Mutating an antibody Fv against a bacterial Hpt protein

Target, the Hpt protein: MMKLPLIDWEKCVELVSGNKDLAKNLLDLFFHHLPLSHNDITSAYDKKDFKRLSDQLHKLYGACCYCAVPTLTQAINQLSEAIKTKQDMMLEKLFQNLNQEIEAVKREYGKWSEEVL

Starting Fv, with each chain numbered sequentially: VH: EVKLVESGGGLVKPGGSLKLSCAASGFDLEYSIMSWVRQTPEKRLEWVATIFALYDIVYSLDSVKGRFTFFRDNARNTLYLQMSSLRSEDTAMYFCSRRDGPSGFEYWGQGTLVTVSS VL: DVLMTQTPLSLPVGLGDQASISCRSSQSLQHSENKYYLEWYLQKPGQSPKLLIYKASKRESGVPDRFSGSGSGTDFTLKISRVEAEDLGVYYCFQGHGTPSTFGGGTKLEIK

A model of the two together, with the target as the first chain:
């Protein structure tokens, strides 16, 4: 089984029927909003506001429907499921994994943007 | 079950306005790629717009830019098309559809008829 | 704009006949090697359009295997191996590869 990429560019383009300009615009918007989403998730987690945390994770997951970031998507799903099924002992590990994946995709996007721009 | 229901069509004079609704159930419209497609009296299909609801991004025909505005109400899970400065060539059955990435327009409503006539 | 030209405009057939519908685009719809973003829709009388084929050759779930799509670049074909009464209606090709997205003018499949 192939390793999942941090950003799956071919899948991003497939989501919009081969329109590369649109795929690029949606990816750029995703990464423009990602730091704000990350701050909201972190604040909700720190405050133990699991209702707000679930809402923010659902929102971030929805943004992943416009572009393909498969490892981040997996991390979002894992934390969301742990909250829903009250797996409290897993939450810190899954939250730290989510943070690591967010930083990883941001670094990957930064490399891609620097080369292309 | 995914379901789309359009409403708000009717008869208007040129230069008039109408507001169409697309009520969605079985999925969250906020996180979807939605489109409006219209069918002329000559049975030609014409793509009108695609809406990326989360970011309120709209791609549309040049001929409707400035006249058609798209917005949503997440509480009602409904997409709206506000039409203004209507022309006779806007006469059509208007469908909303959910676009599923590479799979295309998988889900369609039944349409709502807009007639622009003196 | 990408112009989508369908032929024929009307296709009379007998039940059980093979049918072939052509769609030509004014620009290539190729995204990458062997990937073409061309869709086929059927609109039966009084109904909304229904997706049949996506990515030029892939059948949507629930579409019978008597429907097949083929083609590449600018030339695409929809074939129906044995026409049934439920297949009658108007067929449209569609591209979303460029903006604006465009449909073909339609091909009416009707009884001979």
């Amino acid at each position: 089984m192939m390793k999942l990429p941090l950003i799956d560019w071919e899948k991003c383009v497939e989501l919009v029927s081969g329109n590369k300009d649109l795929a690029k615009n949606l990816l750029d918007l995703f990464f423009h909003h990602l730091p704000l989403s990350h701050n909201d998730i972190t604040s909700a987690y720190d405050k133990k506001d699991f209702k707000r945390l679930s809402d923010q994770l659902h929102k971030l997951y929805g943004a992943c429907c416009y572009c393909a970031v498969p490892t981040l998507t997996q991390a979002i799903n894992q934390l969301s499921e742990a909250i829903k099924t009250k797996q409290d002992m897993m939450l810190e590990k899954l939250f730290q994994n989510l943070n690591q994946e967010i930083e990883a995709v941001k670094r990957e996007y930064g490399k891609w943007s620097e080369e292309v721009l | 079950e995914v379901k789309l229901v359009e409403s708000g069509g009717g008869l208007v004079k040129p230069g008039g306005s109408l507001k169409l609704s697309c009520a969605a159930s079985g999925f969250d419209l906020e996180y979807s790629i939605m489109s409006w497609v219209r069918q002329t009296p000559e049975k030609r299909l014409e793509w009108v717009a695609t809406i990326f609801a989360l970011y309120d991004i709209v791609y549309s025909l040049d001929s409707v830019k400035g006249r058609f505005t798209f917005f949503r109400d997440n509480a009602r899970n409904t997409l709206y098309l506000q039409m203004s400065s209507l022309r006779s060539e806007d006469t059509a059955m208007y469908f909303c559809s959910r676009r599923d990435g590479p799979s295309g327009f998988e889900y369609w409503g039944q349409g709502t008829l807009v007639t622009v006539s003196s | 704009d990408v112009l989508m030209t369908q032929t024929p405009l009307s296709l009379p057939v007998g039940l059980g006949d093979q049918a072939s519908i052509s769609c030509r685009s004014s620009q290539s719809l190729q995204h990458s090697e062997n990937k073409y973003y061309l869709e086929w829709y059927l609109q039966k009388p009084g109904q909304s359009p229904k997706l049949l084929i996506y990515k030029a050759s892939k059948r949507e779930s629930g579409v019978p295997d008597r429907f097949s799509g083929s083609g590449s670049g600018t030339d695409f074909t929809l074939k129906i191996s044995r026409v049934e009464a439920e297949d009658l209606g108007v067929y449209y090709c569609f591209q979303g590869h460029g903006t604006p997205s465009t449909f073909g003018g339609g091909t009416k499949l009707e009884i001979k």

All structures and binding changes here are computational predictions, not experimental observations.

Mutant 1. Light-chain K35D left predicted binding about the same. Lys35 in CDR-L1 had formed salt bridges with target Glu10 and Glu14, whereas aspartate put a like charge beside Glu14. That the reversal was tolerated suggests these bridges contributed little. The starting design remained the incumbent.

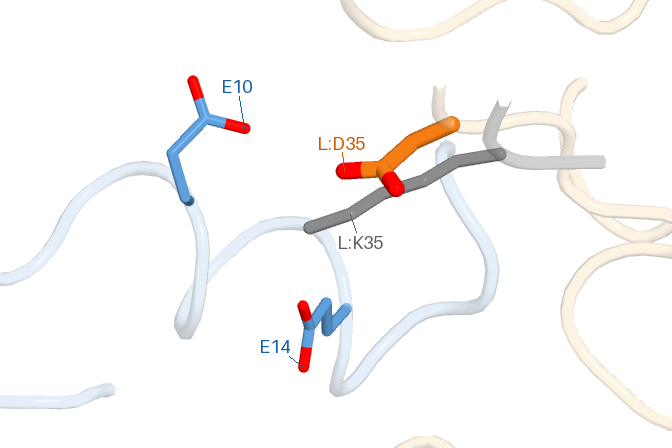
Light-chain K35D near target Glu10 and Glu14, with the old side chain gray, the new one orange and target residues blue. Only one of the repeated predictions is pictured each time, with dashes for its possible hydrogen bonds; some don't hold up in repeat predictions, and the text doesn't count them.

Mutant 2. Heavy-chain D28E + Y31M + F52D came out far behind in the prediction. Asp28 had hydrogen-bonded to target His58, Tyr31 had lain against His58, Lys59 and Gly62, and Phe52 had covered Val16, Leu22, Leu26 and Tyr66. The mutant could not be placed reliably, but a charge in Phe52's hydrophobic patch was the likeliest problem.

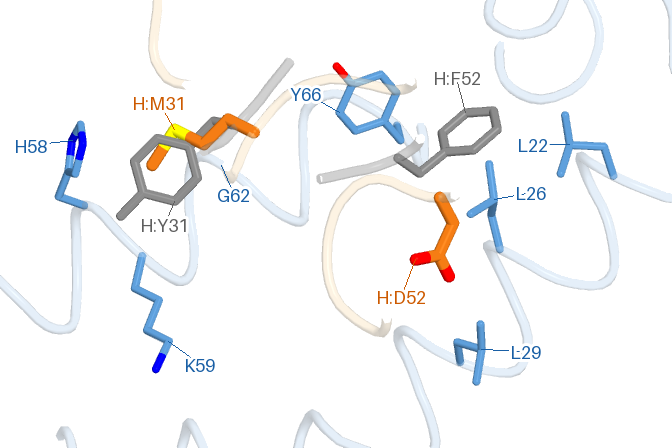
Heavy-chain Y31M + F52D with target Leu22, Leu26, His58, Gly62 and Tyr66.

Mutant 3. Heavy-chain S32V + R99Y + light-chain G96I was predicted to weaken binding greatly. Ser32's backbone had hydrogen-bonded to target Tyr66, and Arg99's side of the interface included a hydrogen bond to target Ser17. Gly96 had only grazed target Val16, Ser17 and Asn19. No dependable complex emerged, so crowding and lost bonding remained guesses.

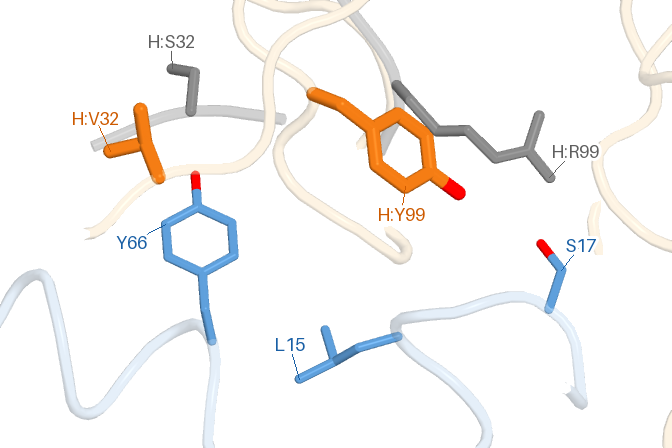
Heavy-chain S32V + R99Y with target Leu15, Ser17 and Tyr66.

Mutant 4. Heavy-chain F52L + P102L + light-chain G96N also fell far behind in the prediction, with no trustworthy binding geometry. Leucine preserved Phe52's hydrophobicity but not its broad ring, and Gly96 again acquired a side chain. Pro102 in CDR-H3 had merely brushed target Glu14 and Leu15. The three effects could not be separated.

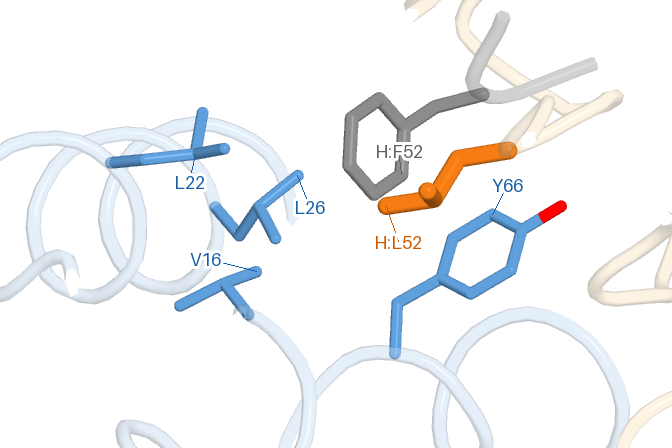
Heavy-chain F52L with target Val16, Leu22, Leu26 and Tyr66.

Mutant 5. Heavy-chain F52I + P102L + light-chain G98S was predicted to weaken binding. Ile52 still reached target Leu26 and Tyr66 but missed Val16 and Leu22, and heavy-chain Ala53 lost its backbone hydrogen bond to Tyr66. Leu102 gained packing against target Lys11, Glu14 and Leu15, while position 98 stayed marginal. The losses around position 52 probably outweighed that gain.

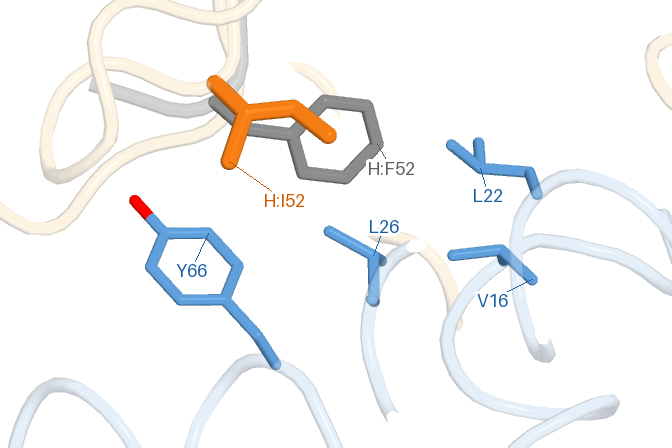
Heavy-chain F52I with target Val16, Leu22, Leu26 and Tyr66.

Mutant 6. Heavy-chain Y31W + S32A + light-chain G96D came out behind in the prediction. Trp31 kept target Gly62 and gained a backbone hydrogen bond to Tyr66, but left His58 and Lys59. Ala32 and heavy-chain Leu54 lost the backbone bonds to Tyr66 at those positions, and Asp96 made little contact. The bulkier ring may have shifted CDR-H1.

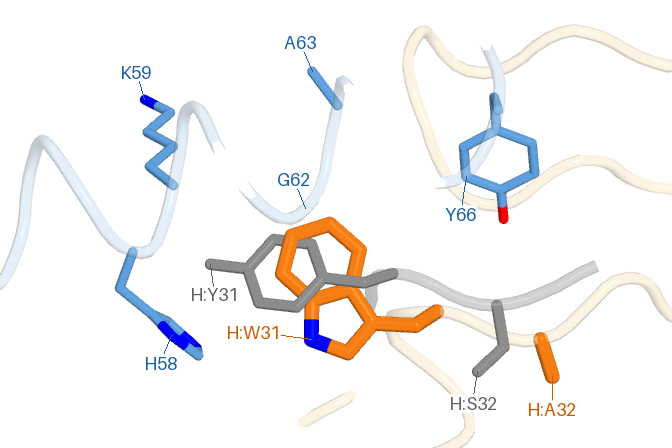
Heavy-chain Y31W + S32A with target His58, Lys59, Gly62 and Tyr66.

Mutant 7. Heavy-chain Y31I + light-chain H31V + H97S was predicted to strengthen binding and became the incumbent. Ile31 packed against target His58, Tyr61 and Gly62. Val31 exchanged histidine's packing on target Val13 and Lys20 for Gly18 and a backbone hydrogen bond to Lys20. Ser97 replaced packing on Gly18 with a hydrogen bond to the target Ser17 backbone. Smaller side chains plausibly fitted this target loop better, although some Tyr66 contacts were lost.

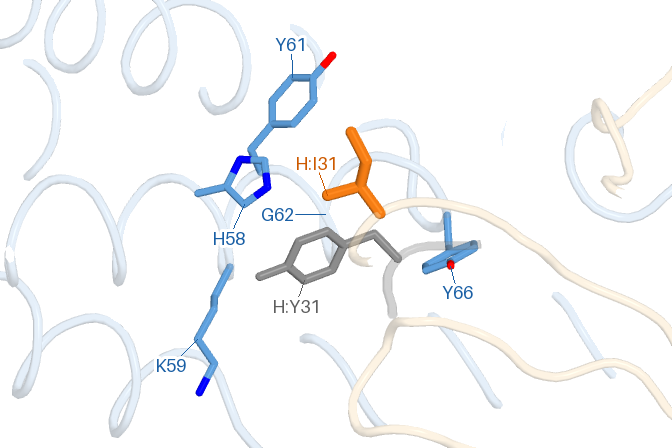
Heavy-chain Y31I with target His58, Lys59, Tyr61 and Gly62.

Mutant 8. With heavy-chain Y55H + light-chain Y37F + K55F, the design came out behind the new incumbent in the prediction. His55 hydrogen-bonded to target His33 but gave up Leu29. Phe37 retained tyrosine's packing on target Glu14, Ser17 and Gly18. Phe55 lost lysine's salt bridge to Glu14, though light-chain Lys35 regained one. Reduced hydrophobic coverage or a nonpolar ring against glutamate could have been responsible.

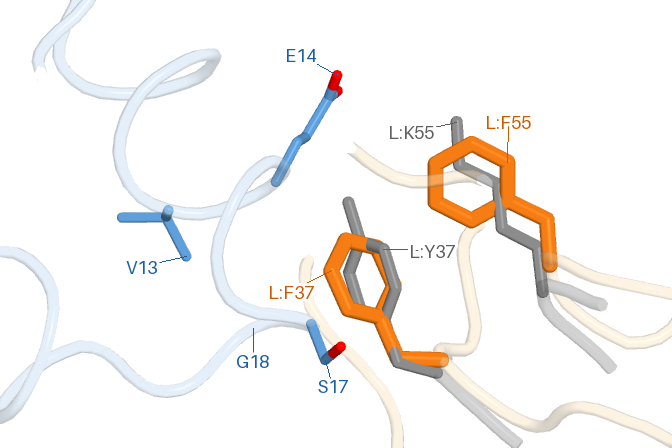
Light-chain Y37F + K55F with target Glu14, Ser17 and Gly18.

Mutant 9. Heavy-chain I31A made no real difference to predicted binding, so Ile31 stayed. Alanine abandoned target His58, Tyr61 and Gly62 and scarcely reached Tyr66. Isoleucine's packing therefore appeared dispensable.

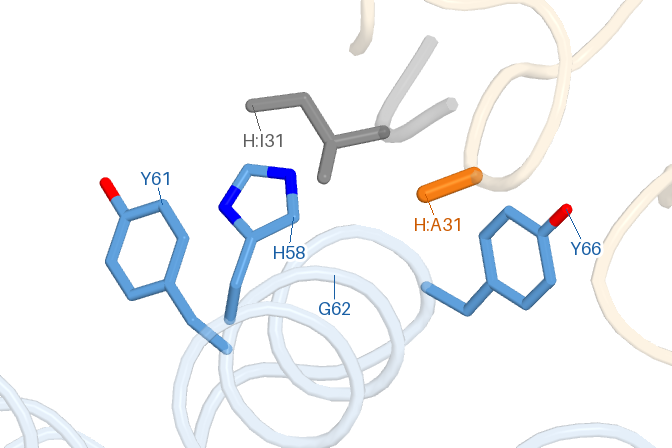
Heavy-chain I31A with target His58, Tyr61, Gly62 and Tyr66.

Mutant 10. Heavy-chain G101K came out level in the prediction and was not kept. Glycine's backbone hydrogen bond to target Ser17 gave way to lysine packing on Leu15 and bonding to the Cys65 backbone, apparently an even trade.

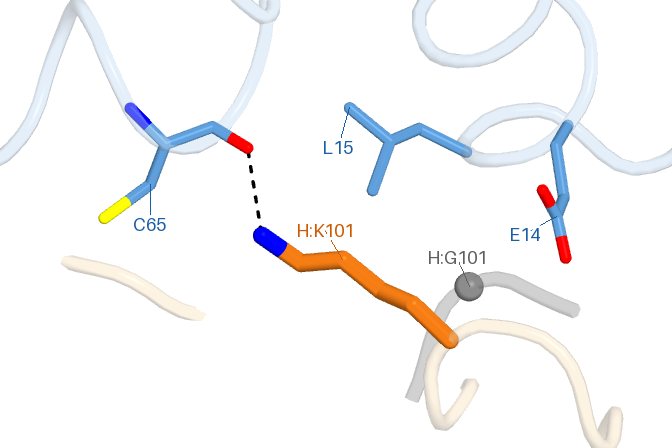
Heavy-chain G101K with target Glu14, Leu15 and Cys65.

Mutant 11. Heavy-chain I33V came out ahead in the prediction and was carried forward. Valine packed against target Tyr66 just as isoleucine had. Meanwhile heavy-chain Ala53 reached target Gly62, and heavy-chain Tyr55 hydrogen-bonded to target Ser37. Removing a methyl group may have let neighboring CDR-H2 settle more closely.

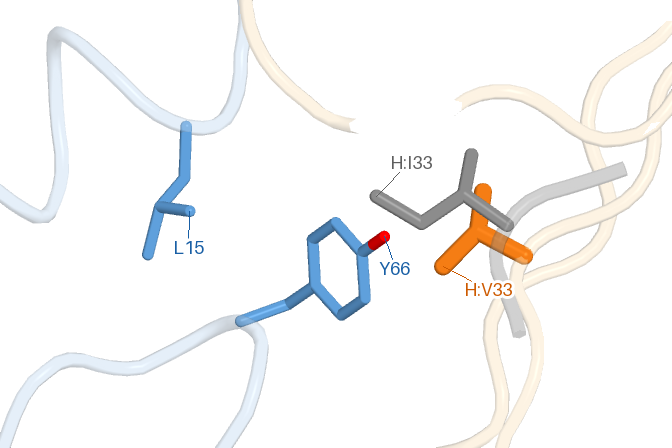
Heavy-chain I33V with target Leu15 and Tyr66.

Mutant 12. Heavy-chain D100Y + light-chain V31S + T99D was predicted to weaken binding sharply. Position 100 had no stable target contact either way. Ser31 kept the backbone bond to target Lys20 but lost Gly18, and Asp99 lost threonine's hydrogen bond to target Asn19. Heavy-chain Leu54 also came off target Leu29 and Phe30, suggesting a wider disturbance.

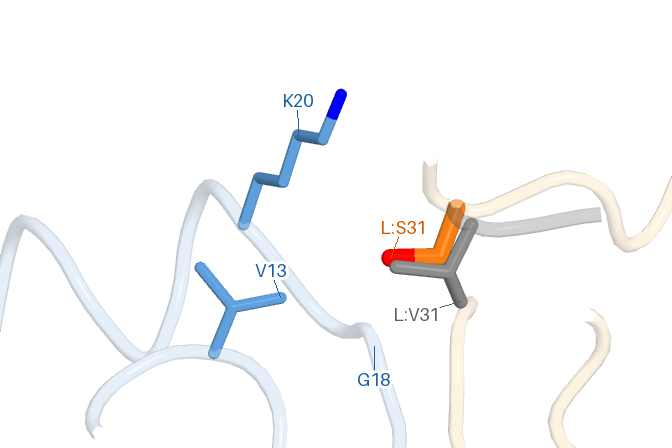
Light-chain V31S with target Val13, Gly18 and Lys20.

Mutant 13. Heavy-chain I31Y + light-chain V31H + Y37F finished behind in the prediction. Tyr31 hydrogen-bonded to target His58, while heavy-chain Asp28 lost its own bond there. His31 lay against target Glu10 and Val13 instead of Gly18 and Lys20, and Phe37 kept its packing. This partial reversal of mutant 7 supported smaller residues, though Y37F confounded the comparison.

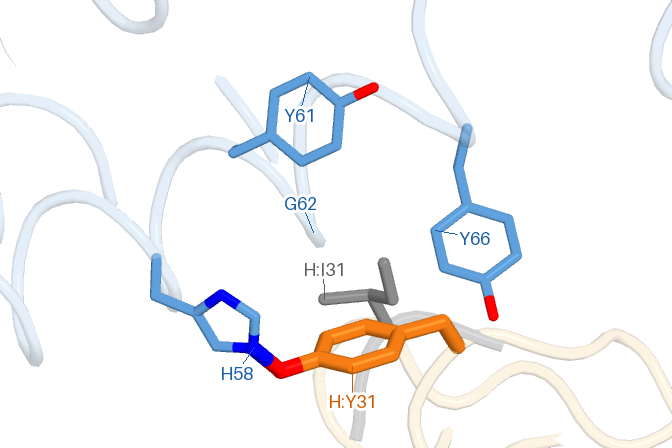
Heavy-chain I31Y with target His58, Tyr61 and Gly62.

Mutant 14. A large weakening of binding was predicted for heavy-chain D28S + I31A + light-chain S97D. Ser28 lost the hydrogen bond to target His58, Ala31 traded its packing for a backbone bond to Tyr66, and Asp97 lost the bond to the Ser17 backbone. Since I31A alone had been tolerated earlier, the other two mutations were the stronger suspects.

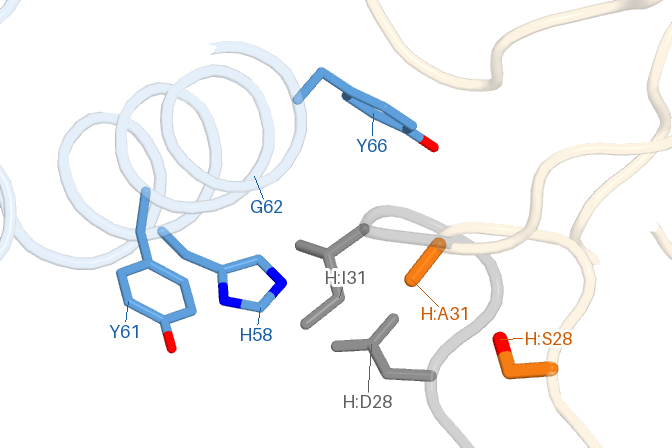
Heavy-chain D28S + I31A with target His58, Tyr61, Gly62 and Tyr66.

Mutant 15. Heavy-chain A53V + P102I + light-chain T99I was predicted to strengthen binding and replaced the incumbent. Val53 exchanged packing on target Gly62 for a backbone hydrogen bond to Tyr66. Heavy-chain Leu54 regained packing and a backbone bond there while leaving Leu29 and Phe30. Ile102 extended proline's contact with target Glu14 to Leu15. Ile99 lost the Asn19 hydrogen bond, so the gain probably came from the heavy chain.

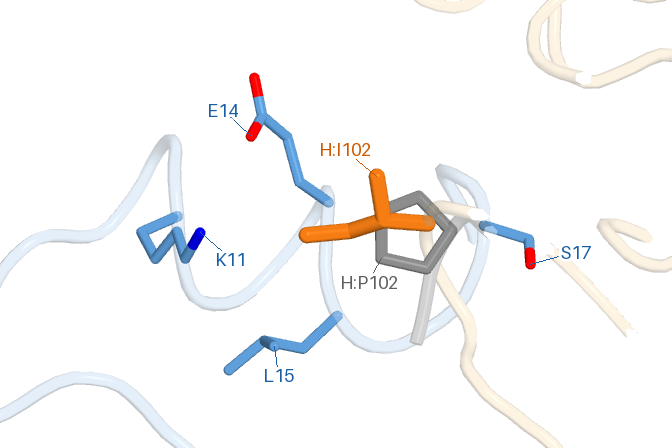
Heavy-chain P102I with target Lys11, Glu14, Leu15 and Ser17.

The best design combined mutants 7, 11 and 15 and came out far ahead of the start in the prediction, with a confidently modelled interface.

Final Fv: VH: EVKLVESGGGLVKPGGSLKLSCAASGFDLEISVMSWVRQTPEKRLEWVATIFVLYDIVYSLDSVKGRFTFFRDNARNTLYLQMSSLRSEDTAMYFCSRRDGISGFEYWGQGTLVTVSS VL: DVLMTQTPLSLPVGLGDQASISCRSSQSLQVSENKYYLEWYLQKPGQSPKLLIYKASKRESGVPDRFSGSGSGTDFTLKISRVEAEDLGVYYCFQGSGIPSTFGGGTKLEIK

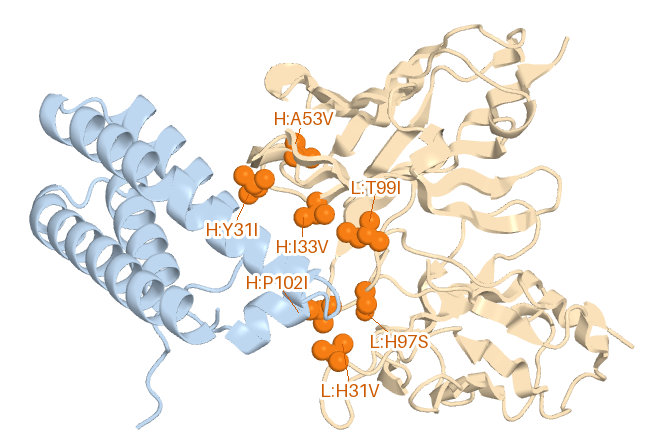
The final complex, with the target pale blue, the binder pale orange and side chains that differ from the start as orange spheres.

The predictions favored enclosing target Tyr66 with backbone hydrogen bonds from heavy-chain positions 32, 53 and 54 and a compact valine at 33. They also favored hydrophobic heavy-chain coverage: Phe52 over target Val16, Leu22 and Leu26, Tyr55 over Leu29 and His33, and Ile102 against Leu15. Heavy-chain Asp28 remained the hydrogen-bonding partner for target His58.

Around target Ser17 to Lys20, the favored design used small light-chain residues, Val31, Gly96 and Ser97, alongside light-chain Tyr37 and heavy-chain Arg99. Light-chain 35 and heavy-chain 31 and 101 each tolerated a substantial change.

The predictions argued against replacing heavy-chain Phe52 or light-chain Gly96, and against aspartate at light-chain 97 or 99. Those mutations were only tried in combinations, so their individual costs remained uncertain.